The target is a bacterial Rhs element Vgr protein, or possibly one domain of it. The binding site is a mix of strands and loops, and the starting design is a 66-residue minibinder with a leading loop followed by helices. All structures and outcomes here are computed, and none is measured.

Target sequence: MSGVLTIQILINGITIADSLKLYSIQTHSNASGIAQAQITFVLDVASGSSAIPSEADAWIFGDQLDIRAGYDSRDETIFKGILESKTFISESAEGSRLEIFCQDNNYEPIANNKTFEFKFGENVFSSRLTLENEGGFTGVVSTQGNSIFVPGMEVNLQNFGKDYDGERTISTVNHHINSGDWLSEIDLS

Starting binder: RRRMDQLPGNSPEQVRFKVVYHAAKAGQDELARALLASLAEEFGRDVDELIREKEEYGIPASVFAQ

The predicted pose of the binder on its target:
């Protein structure tokens, strides 16, 4: 059995402690120059100190976050941005959460020369593809998490149907990481 | 909250099984069964063995039921 998902979160180049238990990561990046991320941690309040660990208290607005994800320790950046808010949540009997919101308003996707094929029945978990009378196309597919996806990247659709198949351009990339699983949701035009 | 994330890995077979799982969860039972059969043939697996193996990871056989 292969394919162990690994996640690394760096703040100002320093990897955060493993004891800070990750609950989820949601990232968004688009061709319009915006990238965003939300990171949620489960807080362990078993100590006699404050609910928020001292490491998280030290994070200040303007700190740079780098979120990396991959399989078999091949982590690659899926988001870089600036810490904008920290939200402490204690609303249920199931425990407390810390939510970190980060943003890059000057996001410049780095062009790559890689290709990727979305093939119905092989690597697409869900899809919604729309054709319009004048030849317009919009689409959304979800697949196994992968750092290869970048806004502006060209990809190929196969095995959806003659009028849907072919080269499409990524406009938006959303990564969803929770419970040790990673899904990528890709908007296409 | 029962998700495909109980299926480890990113190998071609594992990703293909996640496609089957998502089809079944969306209520596309005929598609899910067809995709499972295709997966089993391509990777040289027995369909009933695959169903039992994935129940171990928390995907009940009824997801693929007839």
């Amino acid at each position: 059995m292969s394919g162990v998902l690994t996640i690394q979160i760096l703040i100002n180049g320093i990897t955060i402690a493993d004891s800070l238990k990750l609950y989820s990561i949601q990232t968004h990046s688009n061709a319009s120059g915006i990238a965003q991320a939300q990171i949620t941690f489960v807080l362990d309040v078993a100590s006699g100190s404050s609910a928020i660990p001292s490491e998280a208290d030290a994070w200040i607005f303007g700190d740079q976050l780098d979120i990396r994800a991959g399989y078999d320790s091949r982590d690659e950046t899926i988001f870089k941005g600036i810490l904008e808010s920290k939200t402490f949540i204690s609303e249920s009997a199931e425990g407390s959460r810390l939510e970190i919101f980060c943003q890059d308003n000057n996001y410049e996707p780095i062009a790559n020369n890689k290709t990727f094929e979305f093939k119905f029945g092989e690597n697409v978990f869900s899809s919604r593809l729309t054709l319009e009378n004048e030849g317009g196309f919009t689409g959304v597919v979800s697949t196994q998490g992968n750092s290869i996806f970048v806004p502006g990247m060209e990809v190929n659709l196969q095995n959806f149907g003659k009028d849907y198949d072919g080269e499409r351009t990524i406009s938006t990339v959303n990564h969803h990481i929770n419970s040790g699983d990673w899904l990528s949701e890709i908007d296409l035009s | 909250r029962r998700r495909m994330d109980q299926l480890p890995g990113n190998s071609p077979e594992q990703v293909r099984f996640k496609v089957v799982y998502h089809a079944a969860k969306a209520g596309q039972d005929e598609l899910a069964r067809a995709l499972l059969a295709s997966l089993a043939e391509e990777f040289g697996r027995d369909v009933d063995e695959l169903i039992r193996e994935k129940e171990e990871y928390g995907i009940p056989a009824s997801v693929f039921a007839q």

The binder's first helix lies along target G121 to F125 and reaches Q144 and D181. Its second helix meets target F120 and G121, and its leading loop touches target G3 and Y71. Replacements always refer to the binder, and each variant is compared with the working design, meaning the best one so far.

The first variant is P8K+K18E. Loop residue P8 has no lasting contact, while K18, in the first helix, rests on target F125, hydrogen-bonds to Q144 and forms a salt bridge with D181. The pair ranks lower. K8 makes its own salt bridge to target D181, but E18 keeps only the F125 contact. Placing an acid near that aspartate probably costs more than the new lysine recovers.

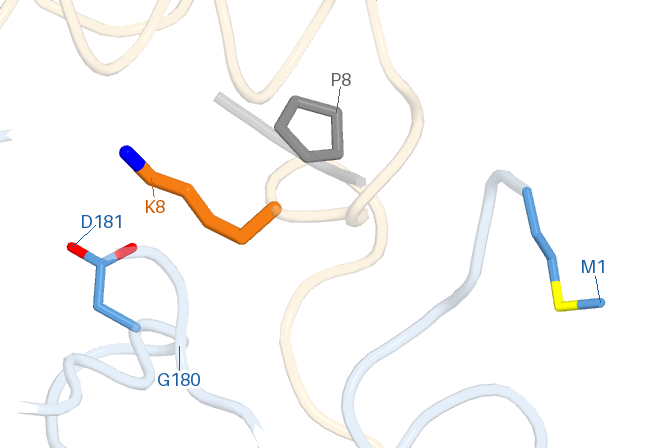
P8K near target M1, G180 and D181, with the old side chain gray, the new one orange and target residues blue. These views use one predicted model apiece and draw its polar contacts as dashes; the text goes by what most predictions agree on, which may be fewer bonds.

V19R+H22Y alters the first helix, where V19 sits against target G121, N123 and F125, and H22 also leans on F125. This is predicted to be very harmful. The binder cannot be placed reliably, so its new contacts are unknown. A long, charged arginine may not fit where a compact valine did, though the tyrosine is not ruled out.

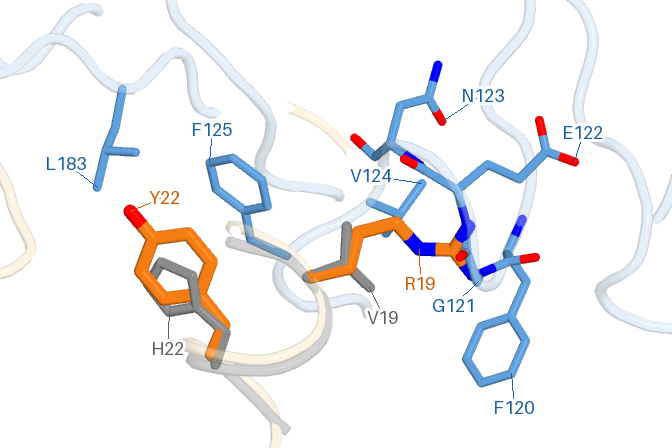
V19R+H22Y laid onto the earlier pose, beside target F120 to F125 and L183.

G9L+K18G replaces a loop glycine whose backbone hydrogen-bonds to target G3, along with the lysine that reaches F125, Q144 and D181. The variant ranks lower, and the binder shifts. L9 keeps the backbone bond and lies against target G3 and Y71, but G18 only grazes F125. Losing the lysine's polar bonds is a plausible cause, and glycine also tends to weaken a helix.

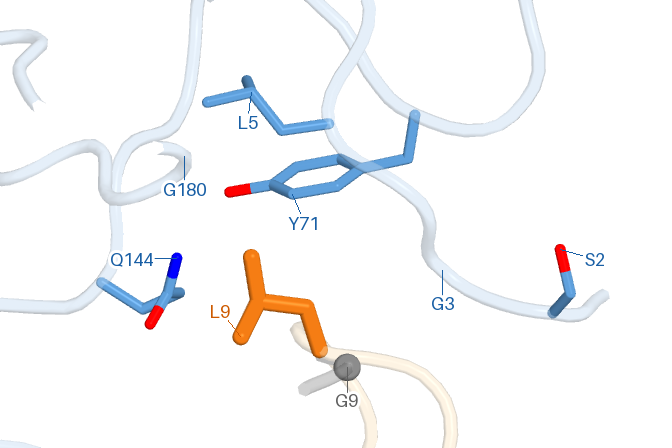
G9L among target G3, L5, Y71 and Q144.

P8V+H22Y changes the non-contacting proline and the histidine on target F125. The ranking is about level. V8 finds no regular partner, while Y22 covers target F125 and L183. A larger ring apparently fits here, which makes V19R the likelier source of the earlier trouble.

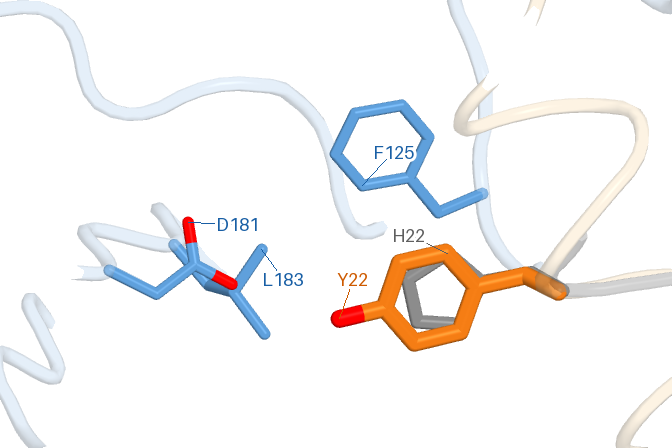
H22Y beside target F125, D181 and L183.

Q14D+V15I changes neighbors in the first helix. Q14 has no persistent contact, and V15 lies against target N123 and Q144. This variant ranks higher and becomes the working design. I15 keeps the same partners, and D14 shows no stable contact in this model. Elsewhere, binder R2 and R3 meet target L22 and V4, respectively, and binder N10 hydrogen-bonds to Q144. Isoleucine may fill the space better, and aspartate often suits the start of a helix, but their effects cannot be separated.

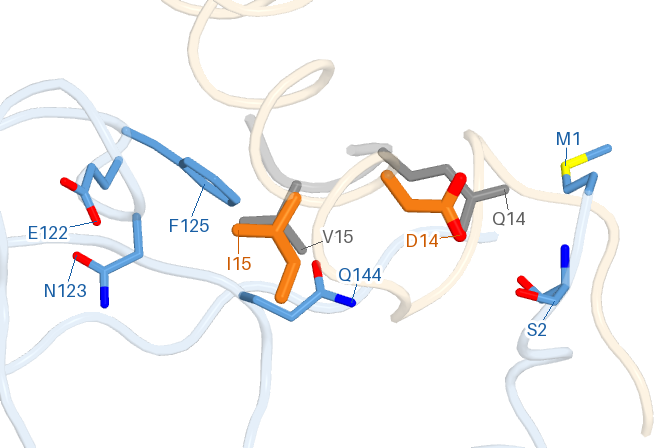
Q14D+V15I near target S2, N123, F125 and Q144.

A37E+K54Q involves the second and third helices, at positions with no regular target contact. It is predicted to be helpful, and both replacements join the working design. Neither new residue engages the target, so contacts do not explain the gain. An effect on the binder's own fold or charge is possible.

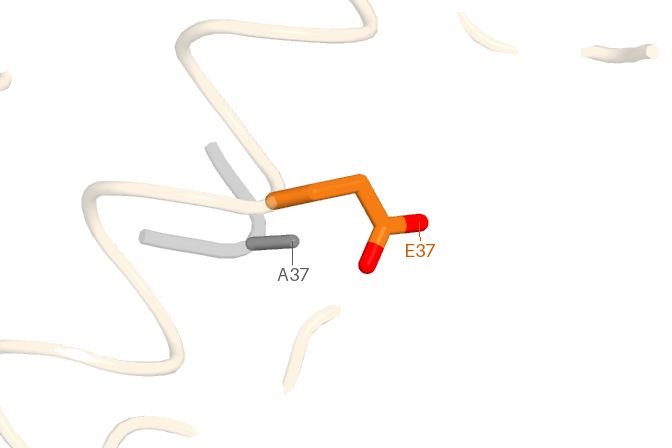
A37E, with no target residue near enough to draw.

Next is D14Y+I15Y. In the updated working design, D14 hydrogen-bonds to target S2, and I15 sits against N123 and Q144. The double tyrosine ranks far lower. Y14 loses the bond, Y15 keeps the same neighbors, and binder R1 comes away from target T6. The rings may be too bulky for this end of the helix.

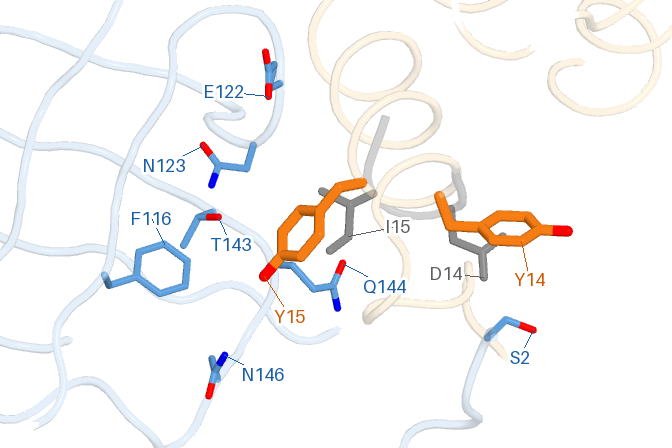
D14Y+I15Y near target S2, N123 and Q144.

R1L+S11F changes the leading loop. R1 lies along target T6, S73 and D75, forming a salt bridge with the last, while S11 just brushes M1 and S2. The prediction is that this is harmful. F11 settles against target M1 and S2, but L1 has no lasting partner. Binder R2 also loses target I16, and binder M4 loses I7 and L22. Either replacement could be unsettling the loop.

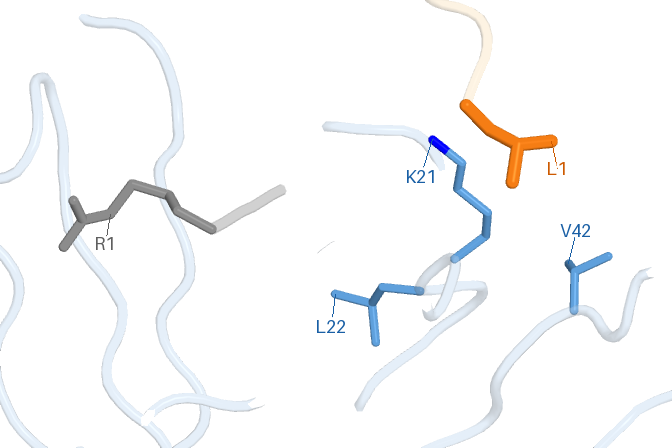
R1L, with the old binder laid onto the new pose, near target K21, L22 and V42.

R2K+L35M affects both the loop and the second helix. R2 pairs its backbone with target I7, touches I16 and D18, and hydrogen-bonds to the backbone of A17 and L20. L35 rests on target G121. The swap is predicted to be harmless, with no gain. K2 keeps the I7 pairing and similar bonds to the target backbone, and M35 still covers G121. Each preserves the original chemistry, which probably explains the tolerance.

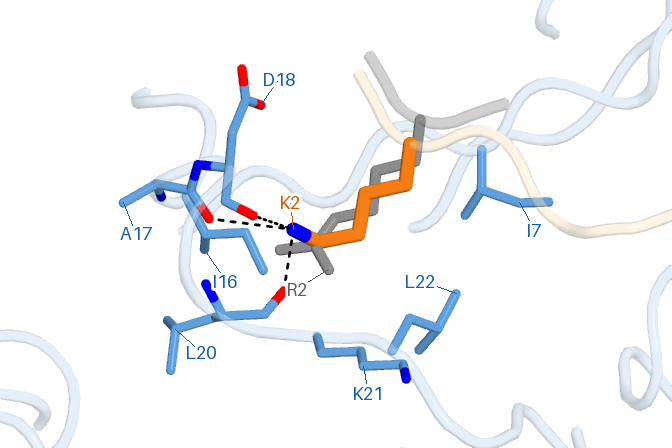
R2K beside target I7, I16, A17, D18 and L20.

R1P+D5S replaces the arginine paired with target D75 and a loop aspartate that skims G180. The ranking hardly moves. P1 touches only target S73, and S5 lightly meets V4, L5 and G180. The terminal salt bridge therefore looks dispensable.

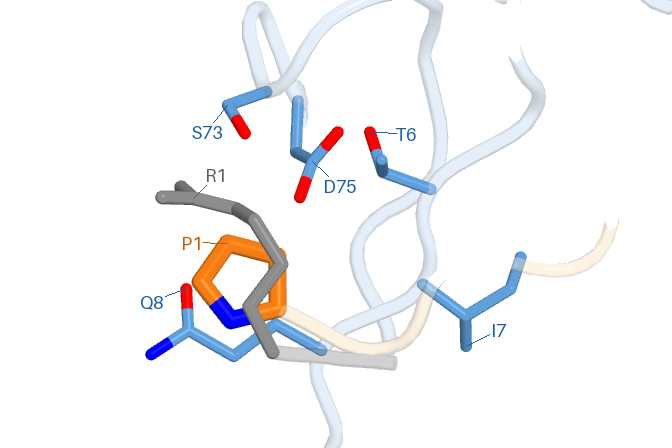
R1P near target T6, S73 and D75.

In K18G+L35N, the outgoing lysine rests on target F125 and bonds to Q144, and the outgoing leucine covers G121. This one ranks lower. Both new residues keep only a faint touch on F125 and G121, respectively, and binder H22 loses its contact with target L183. The likely cost is reduced nonpolar coverage, together with the missing Q144 bond.

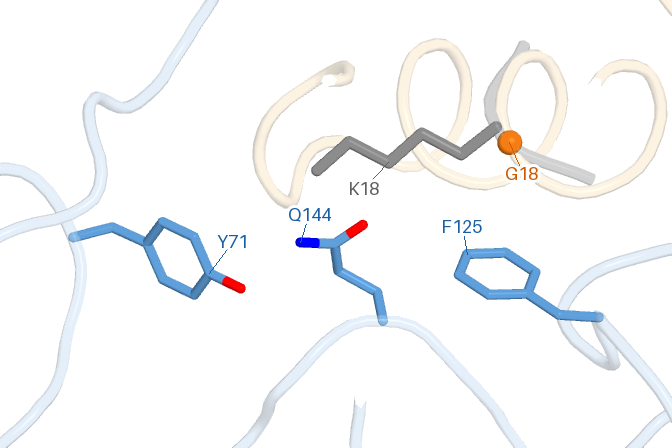
K18G near target Y71, F125 and Q144.

G9F+L35Y puts rings in place of the glycine, now only lightly touching target S2, G3, Y71 and Q144, and the leucine on G121. It is predicted to be strongly harmful. F9 makes only glancing contacts, and Y35 stays on target G121. Meanwhile binder R3 loses target V4 and binder L31 loses F120, suggesting that the added bulk pushes neighbors away.

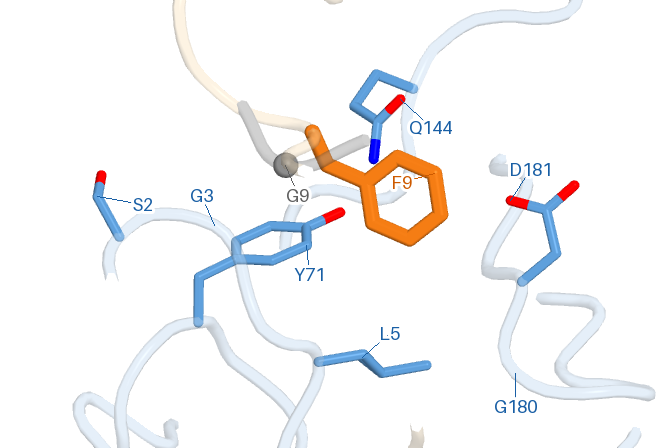
G9F among target G3, L5, Y71 and Q144.

R1W+K18D replaces the arginine at target T6, S73 and D75 and the lysine at F125 and Q144. The variant ranks much lower. W1 lies against target Q8 and S73, while D18 keeps F125 but loses the Q144 bond. Binder Q6 and H22 also leave target G180 and L183. As with K18E, an acid near target D181 is a reasonable suspect, although tryptophan may contribute.

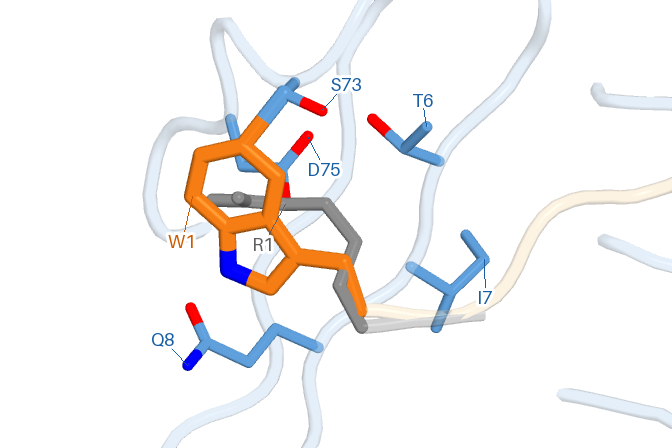
R1W beside target Q8, S73 and D75.

R1H+V19Y changes the same arginine and the valine nestled against target G121, N123 and F125. Its ranking falls a long way. No dependable binding arrangement emerges. Since position 1 has accepted proline, and V19R also accompanied a loss of placement, crowding at position 19 is the more likely explanation.

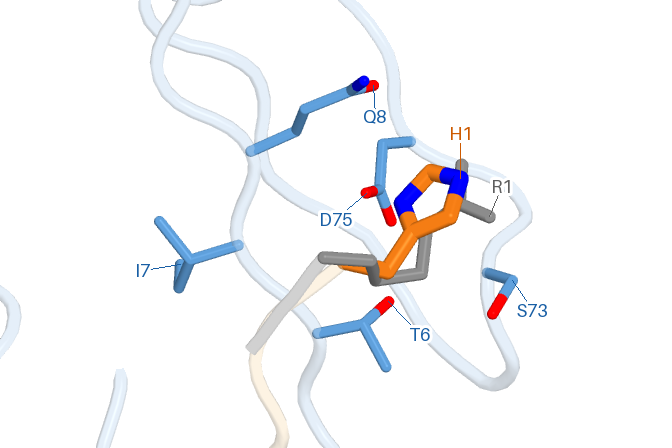
R1H near target T6, S73 and D75.

R1L+H22Y again replaces the arginine paired with target D75, this time with the histidine that now spans F125 and L183. It ranks about the same. L1 has no regular contact, while Y22 keeps both partners and hydrogen-bonds to target D181. Unless that bond masks a cost, R1L is tolerable, which casts suspicion on S11F in the earlier pairing.

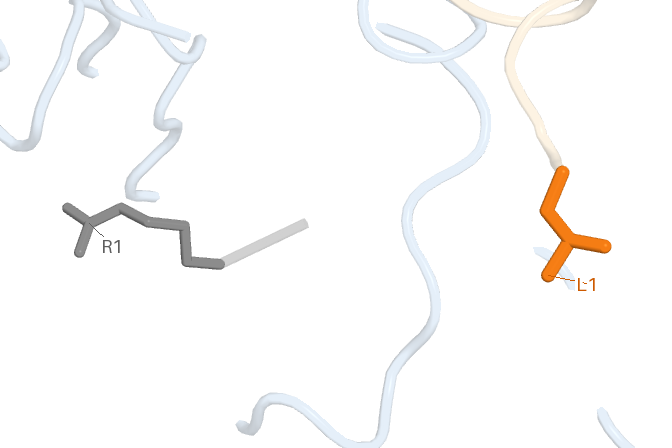
R1L, with the old binder laid onto the new pose and no target residue close enough to draw.

R2M+R16L exchanges arginines for nonpolar residues. R2 bonds to the backbone of target A17 and L20, while R16, in the first helix, bonds to the backbone of G121 and lies along E122. The predicted harm is large, and the binder's position becomes uncertain. Neither new side chain can donate hydrogen bonds, as the tolerated K2 could, so one or both anchors are probably lost.

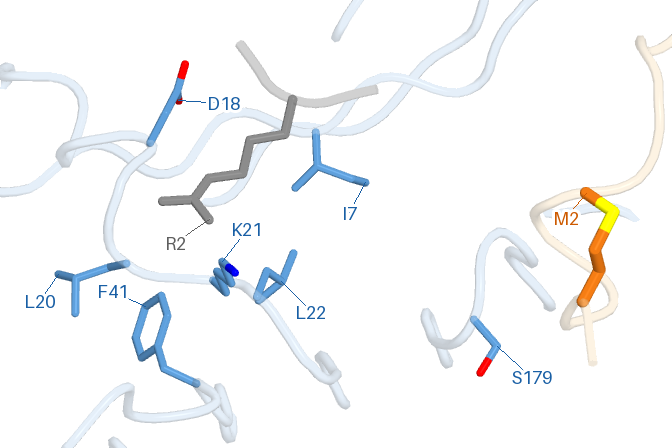
R2M laid onto the earlier pose, near target I7, D18, L20 and L22.

N10D+H22A replaces the loop asparagine on target Y71 and the histidine over F125 and L183. This ranks far below the working design, with no trustworthy model of the complex. Alanine would uncover a nonpolar patch, and aspartate would bring charge against an aromatic ring. Either could be responsible.

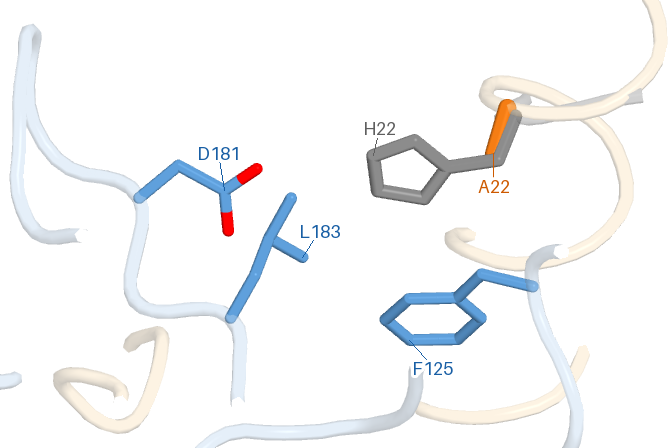
H22A laid onto the earlier pose, beside target F125, D181 and L183.

D5Q+N10A changes the aspartate skimming target G180 and the asparagine on Y71. It is predicted to be harmless but no better. Q5 meets target V4, while A10 touches Y71 and Q144 and bonds through its backbone to G3. The asparagine's amide seems unnecessary, so the previous loss more likely came from the added charge or the missing ring at position 22.

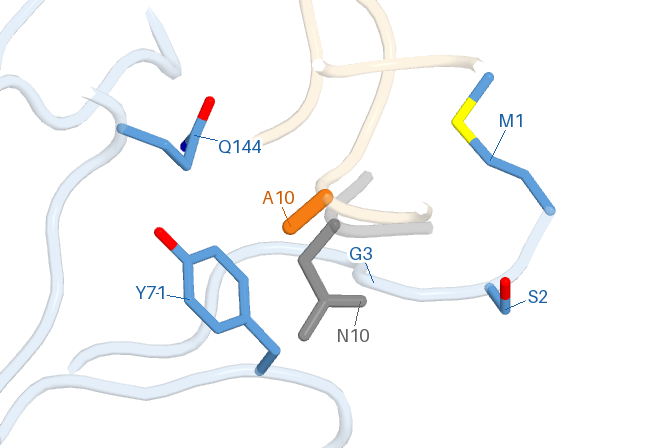
N10A near target G3, Y71 and Q144.

The best design overall carries Q14D+V15I+A37E+K54Q. It ranks far higher than the start, and its interface is predicted with confidence.

Final binder: RRRMDQLPGNSPEDIRFKVVYHAAKAGQDELARALLESLAEEFGRDVDELIREQEEYGIPASVFAQ

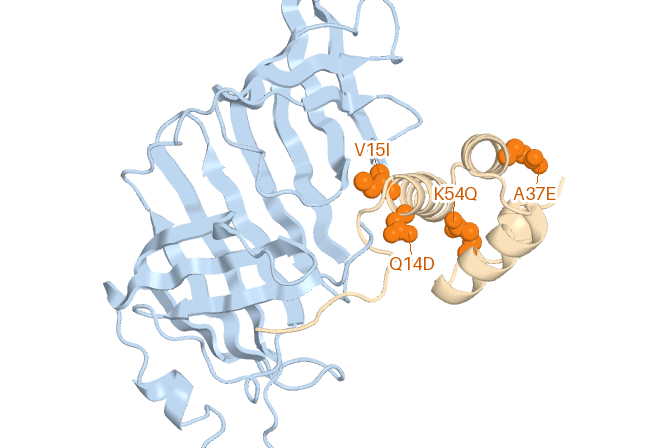
The final complex, with the target pale blue, the binder pale orange and the changed side chains as orange spheres.

For this target, the predictions favor a helix lying closely along G121 to F125, with a leading loop that pairs its backbone with target L5 and I7. Since replacements came in pairs, the preferences at single positions are inferences. On the binder's first helix, they point to isoleucine at 15 against target N123 and Q144, a compact valine at 19, lysine at 18 reaching target Q144, and histidine or tyrosine at 22 over target F125 and L183. Aspartate at 14 can bond to target S2.

The predictions also favor basic side chains that bond to the target backbone: arginine or lysine at binder position 2 and arginine at 16. On the second helix, L31 covers target F120, and leucine or methionine at 35 covers G121. Binder positions 1, 5 and 8 look fairly permissive. The changes to avoid are acids or glycine at 18, bulky residues at 9 and 19, and probably large rings at 11, 14, 15 and 35.